User: What surface does the binder cover on this target, a cupin from the Terrabacteria group?

Target sequence: MPVNKREDRPLTQMMVGVQRRTMLWGNSMLLAEIHIEPGGEVPLHDHPYEQIGYCIEGTFDFDIGEETHHIEAGGSWVVPSNVPHRAVATSKCFLVEVWSPARDDYKN

Starting minibinder: MKSLEGLTKAEKIRELKKEIKETKGIIDYYLYDALPDSKDDQFMLKYNQRQLKEAKATLKEVEQ

Advisor: Two binder helices lie over the target's strand from T12 to M15, its loop residues V16, P43 and H45, and a charged patch of R103, D104 and D105. All structures and outcomes here are computed, with no experiment behind them.

User: Choose one label for the binder swaps T23S+D40R: beneficial, detrimental, or neutral.

Advisor: Strongly detrimental, by prediction. T23 in the first helix grazes target V16, while D40 in the second forms a salt bridge with target R103. Arginine there could repel R103, but the candidate has no reliable modelled placement, so neither swap can be singled out.

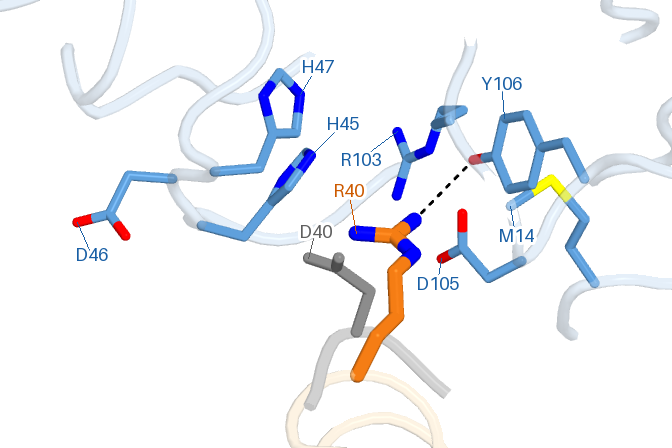
D40R near target H47, R103 and D105, with the old side chain gray, the new one orange and target residues blue. Here and below, any dashes link polar atoms that lie close in one sampled model; a bond that most other predictions lack is treated as absent in the text.

User: Does G25S bind more tightly than the running best?

Advisor: No, predicted binding is essentially unchanged. Neither glycine nor serine at this first-helix position makes lasting contact with the target. The starting design stays.

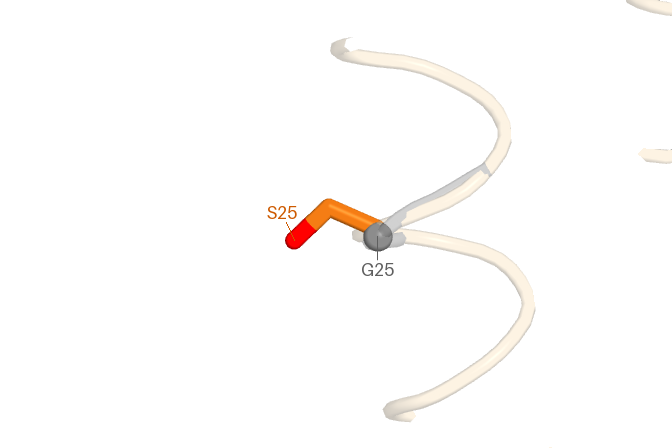
G25S, with no target residue close enough to draw.

User: Is D40E a weaker or stronger partner?

Advisor: Stronger, the prediction suggests, and it becomes the running best. The longer side chain gives up the salt bridge to target R103 and rests against Y49, still near the like charge of D105. The extra reach may help, though these contacts don't clearly explain the gain.

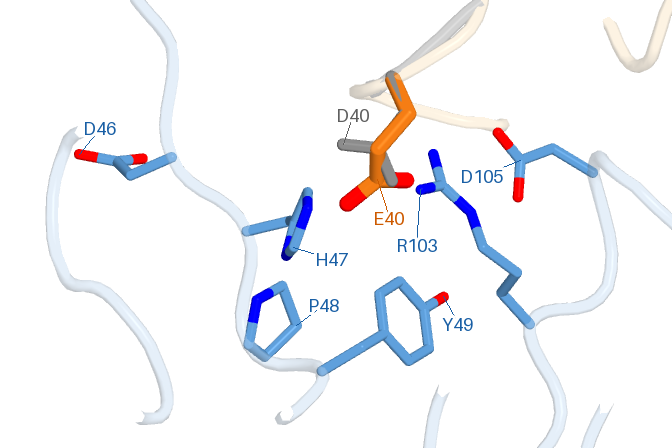
D40E near target Y49, R103 and D105.

User: Quick check on T23I+D41N: gain, loss, or wash?

Advisor: A predicted gain, and both swaps carry forward. Isoleucine settles against target V16, a hydrophobic partner that threonine only brushes. Asparagine in the second helix removes a negative charge beside target D105. Binder E22 also gains a hydrogen bond to target Q13, and binder Y30 one to the M14 backbone, while E40 leaves Y49. Either swap could be responsible.

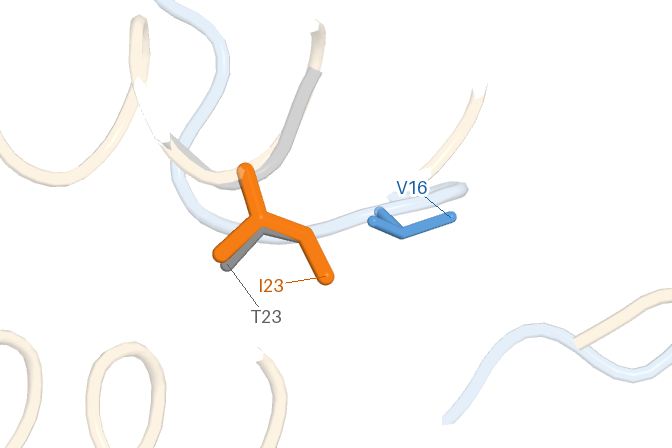
T23I beside target V16.

User: Which label fits E22P+S38G?

Advisor: Strongly detrimental, as modelled. Proline loses E22's hydrogen bond to target Q13 and its contact with V16, and may distort the first helix. Glycine in the connecting loop drops S38's light touch on target D105. Binder I26 and L35 also lose contacts, although P36 gains some. Proline is a plausible culprit, but the effects aren't separated.

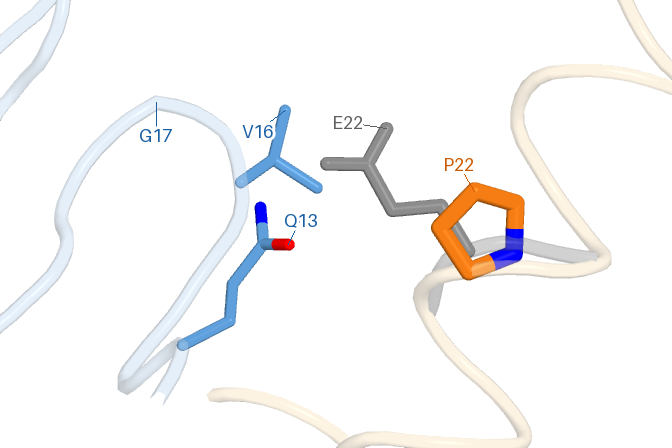
E22P near target Q13, V16 and G17.

User: Does I23N+N48E bind more tightly?

Advisor: No, predicted binding is far weaker, with no dependable arrangement of the complex. In the running best, I23 covers target V16, while N48 in the second helix touches M15 and hydrogen-bonds to the M14 backbone. Asparagine is a polar partner for valine, and glutamate lacks the amide's hydrogen bond donor, so both swaps may hurt.

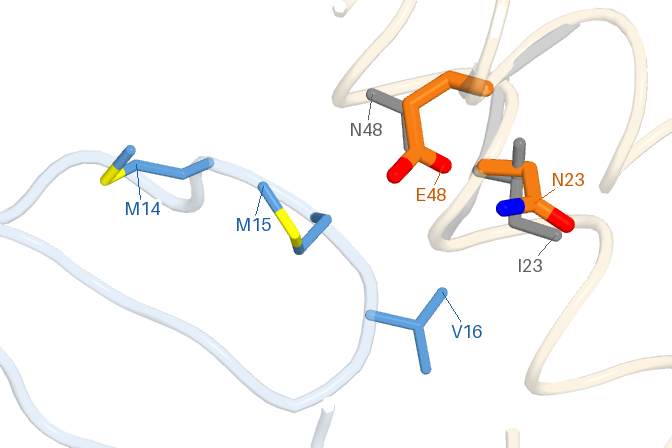
I23N+N48E near target M14, M15 and V16.

User: Is E40D weaker or stronger?

Advisor: Apparently neither, in the prediction, so E40 stays. Aspartate keeps the contact glutamate now has with target H47 and restores the R103 salt bridge, while binder S38 gains a hydrogen bond to D105. Glutamate's earlier advantage thus seems to depend on the surrounding design.

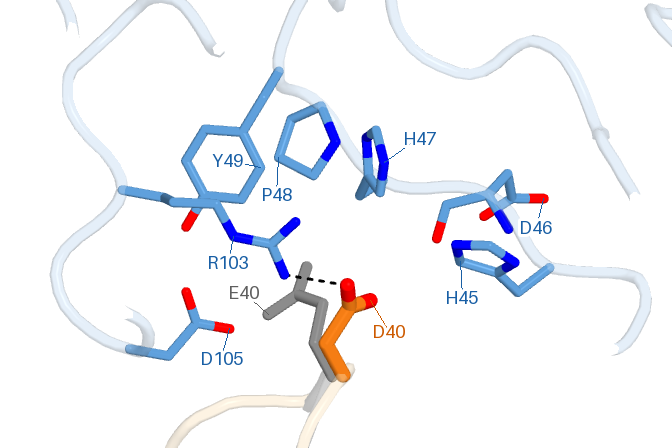
E40D near target H47, R103 and D105.

User: And S38E: gain, loss, or wash?

Advisor: A predicted loss. The small loop serine only skims target D105, whereas glutamate lies against it and brings negative charge close to D104. Repulsion from this acidic pair probably outweighs the added contact.

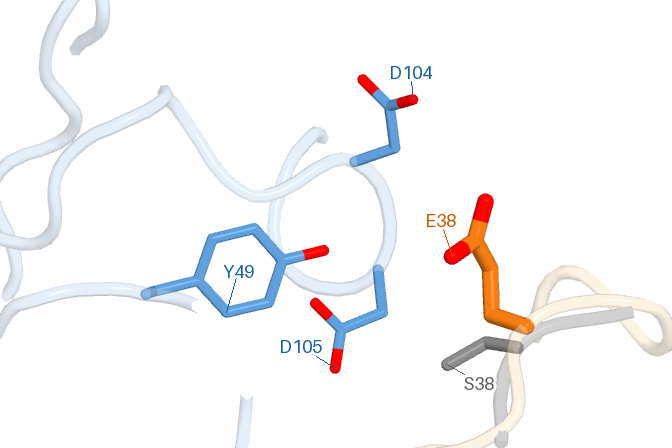
S38E near target Y49, D104 and D105.

User: How would you label L35R+E40L?

Advisor: Strongly detrimental, according to the prediction. Arginine keeps the loop leucine's contact with target D104 and adds a salt bridge. Leucine at 40 touches target H47 and Y49 and removes the like charge near D105. Both look helpful, so the contacts don't account for the result.

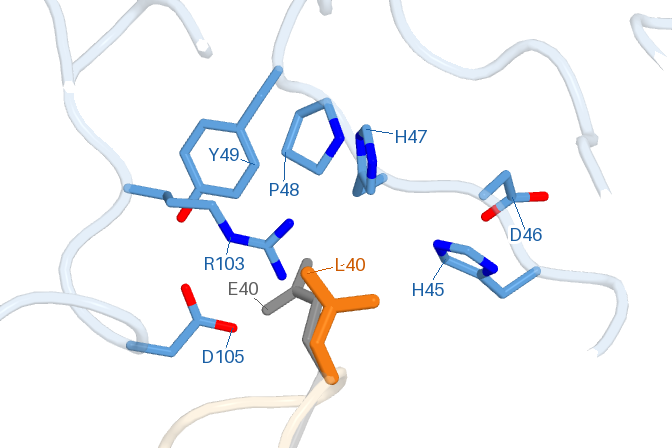
E40L near target H47, Y49, R103 and D105.

User: Does Y47N bind more tightly?

Advisor: No, it is predicted to bind far more weakly. The second-helix tyrosine spans target M15 and P43, while asparagine reaches only P43, and binder N48 loses its M15 contact too. A broad ring seems to cover these nonpolar residues in a way a short amide cannot.

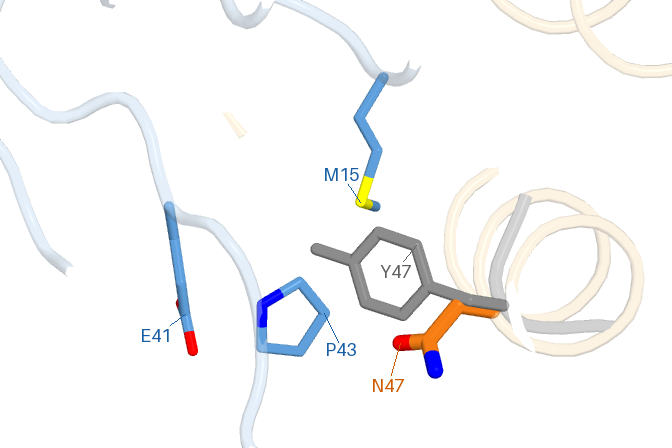
Y47N near target M15, E41 and P43.

User: Is N41D+M44E a weaker or stronger partner?

Advisor: Much weaker, it appears from the modelling, which finds no convincing bound position. N41D returns a negative charge to the spot beside target D105. M44E puts a carboxylate where a second-helix methionine meets target M15. Earlier designs dock with D41, which casts more suspicion on M44E without isolating it.

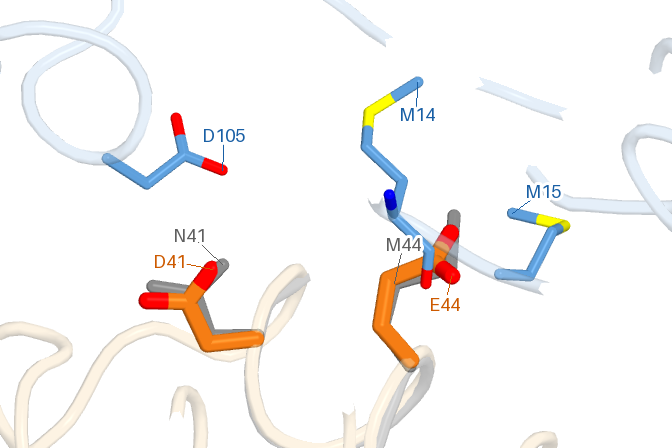
N41D+M44E laid onto the earlier design's pose, near target M14, M15 and D105.

User: Gain, loss, or wash for Y29I?

Advisor: A large predicted loss. The first-helix tyrosine lies against target T12, but isoleucine merely grazes Q13, and binder E22 loses its snug fit with Q13. A new salt bridge from binder K39 to target D46 doesn't compensate. Hydrophobicity alone seems insufficient without the ring's reach.

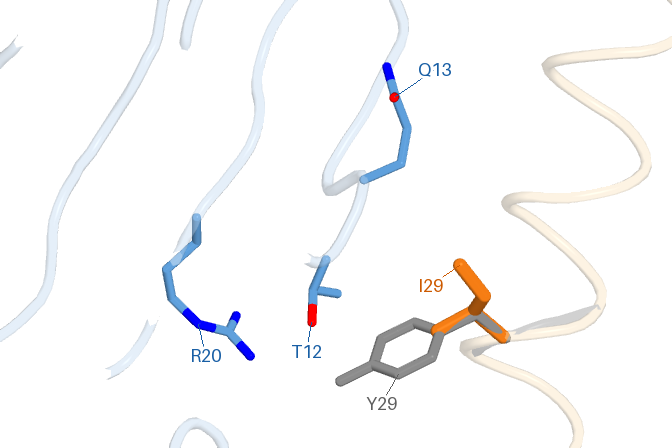
Y29I near target T12, Q13 and R20.

User: What label goes on A10K+I26T?

Advisor: Strongly detrimental, as computed. Position 10 in the first helix stays clear of the target with either residue. Further along, I26 nestles among target Q13, M15 and V16, and the smaller, more polar threonine trades these for M14. That is the likelier cause, though an indirect effect of A10K remains possible.

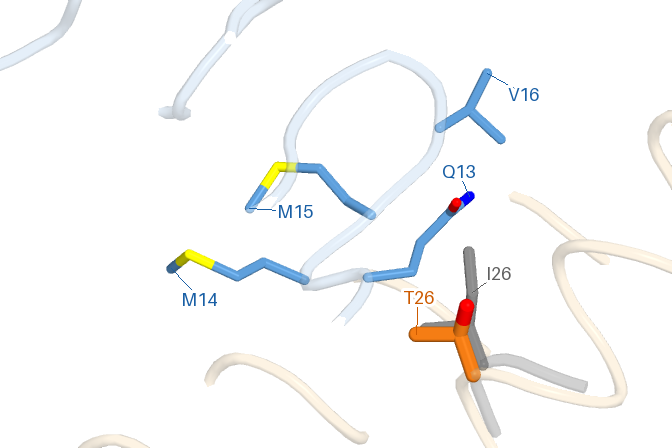
I26T near target Q13, M14, M15 and V16.

User: Does Y29D+E40H bind more tightly?

Advisor: No, binding is expected to be far weaker. Aspartate at 29 loses target T12, and binder E22 again loosens from Q13. Histidine at 40 shifts from target H47 to D105 and Y106, while binder E19 gains contact with V16. The result fits a need for tyrosine at 29, but histidine's share is unknown.

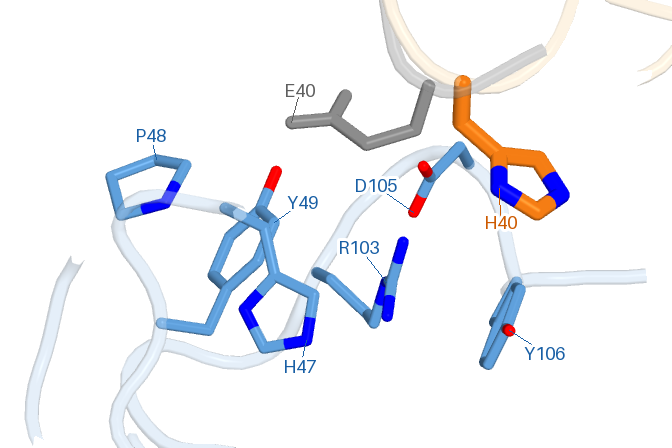
E40H near target H47, D105 and Y106.

User: Is K2R weaker or stronger?

Advisor: Stronger, by prediction, making it the running best. Lysine in the N-terminal loop has no steady partner, whereas arginine lies against target V16 and forms a salt bridge with E37. Binder E19 also meets V16. The charge is unchanged, so arginine's longer reach and broad guanidinium group probably make the difference.

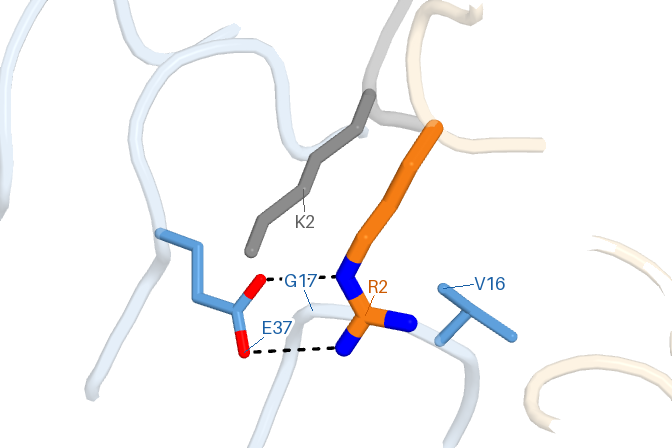
K2R near target V16, G17 and E37.

User: A quick check on L35F: gain, loss, or wash?

Advisor: A predicted wash, so leucine stays. Phenylalanine touches target D104 and D105 more lightly than leucine does, but neighboring binder P36 moves against both, which may make up for it.

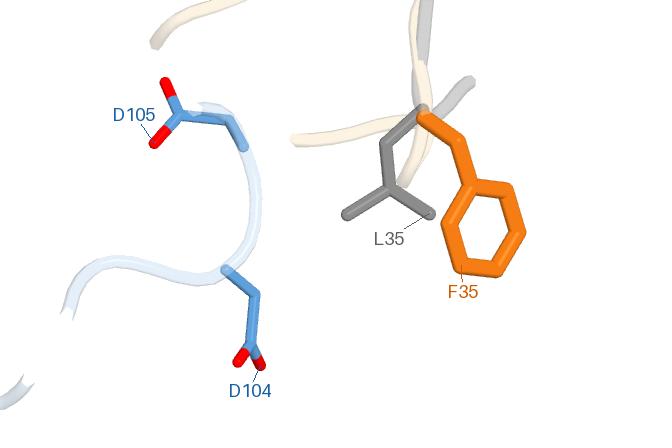
L35F near target D104 and D105.

User: Beneficial, detrimental, or neutral for E22L+Y29I?

Advisor: Strongly detrimental, the prediction says. Leucine still touches target Q13 but cannot keep glutamate's hydrogen bond, and isoleucine again misses T12. Binder R2 loses V16 and E37, and I26 loses V16, although E40 gains target Y49. Y29I alone already causes a large predicted loss, so the cost of E22L is unclear.

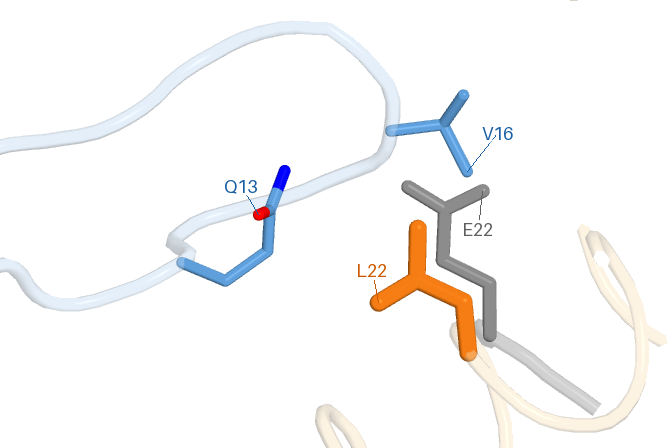
E22L near target Q13 and V16.

User: Which design comes out best overall?

Advisor: The one carrying K2R+T23I+D40E+D41N. It is predicted to be far better than the start, with a confidently modelled interface.

Final sequence: MRSLEGLTKAEKIRELKKEIKEIKGIIDYYLYDALPDSKENQFMLKYNQRQLKEAKATLKEVEQ

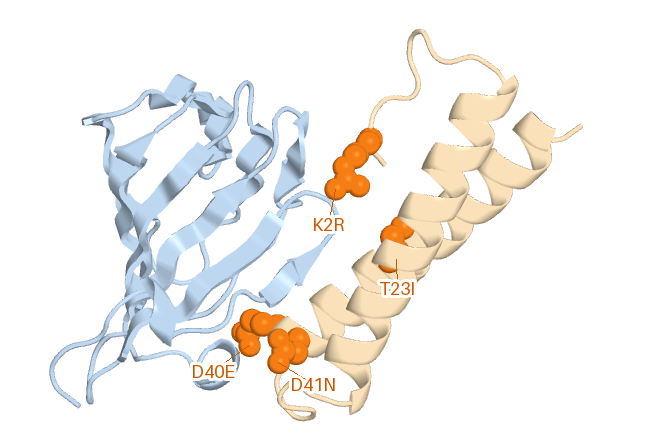
The final complex, with the target pale blue, the binder pale orange and side chains that differ from the start as orange spheres.

User: What does this target want from a binder?

Advisor: The predictions favor close, largely nonpolar cover from target T12 to V16 and across P43. The clearest evidence is for the binder's tyrosines at 29, against T12, and 47, against M15 and P43. I23, I26 and M44 add hydrophobic cover over V16 and M15, though they change only in paired swaps. Binder E22 hydrogen-bonds to Q13, and Y30 and N48 to the M14 backbone. Y30 and F43, which meets P43 and H45, are never varied.

At the edges, the predictions favor arginine at binder position 2 to reach target E37. Near target D104 and D105, they accept leucine or phenylalanine at 35 and either acid at 40, with neutral residues retained at 38 and 41.

They disfavor shrinking the tyrosines at 29 and 47 or adding an acid at 38. Less directly, they warn against proline at 22, polar or charged replacements in the hydrophobic center, and assuming that an extra salt bridge improves a design.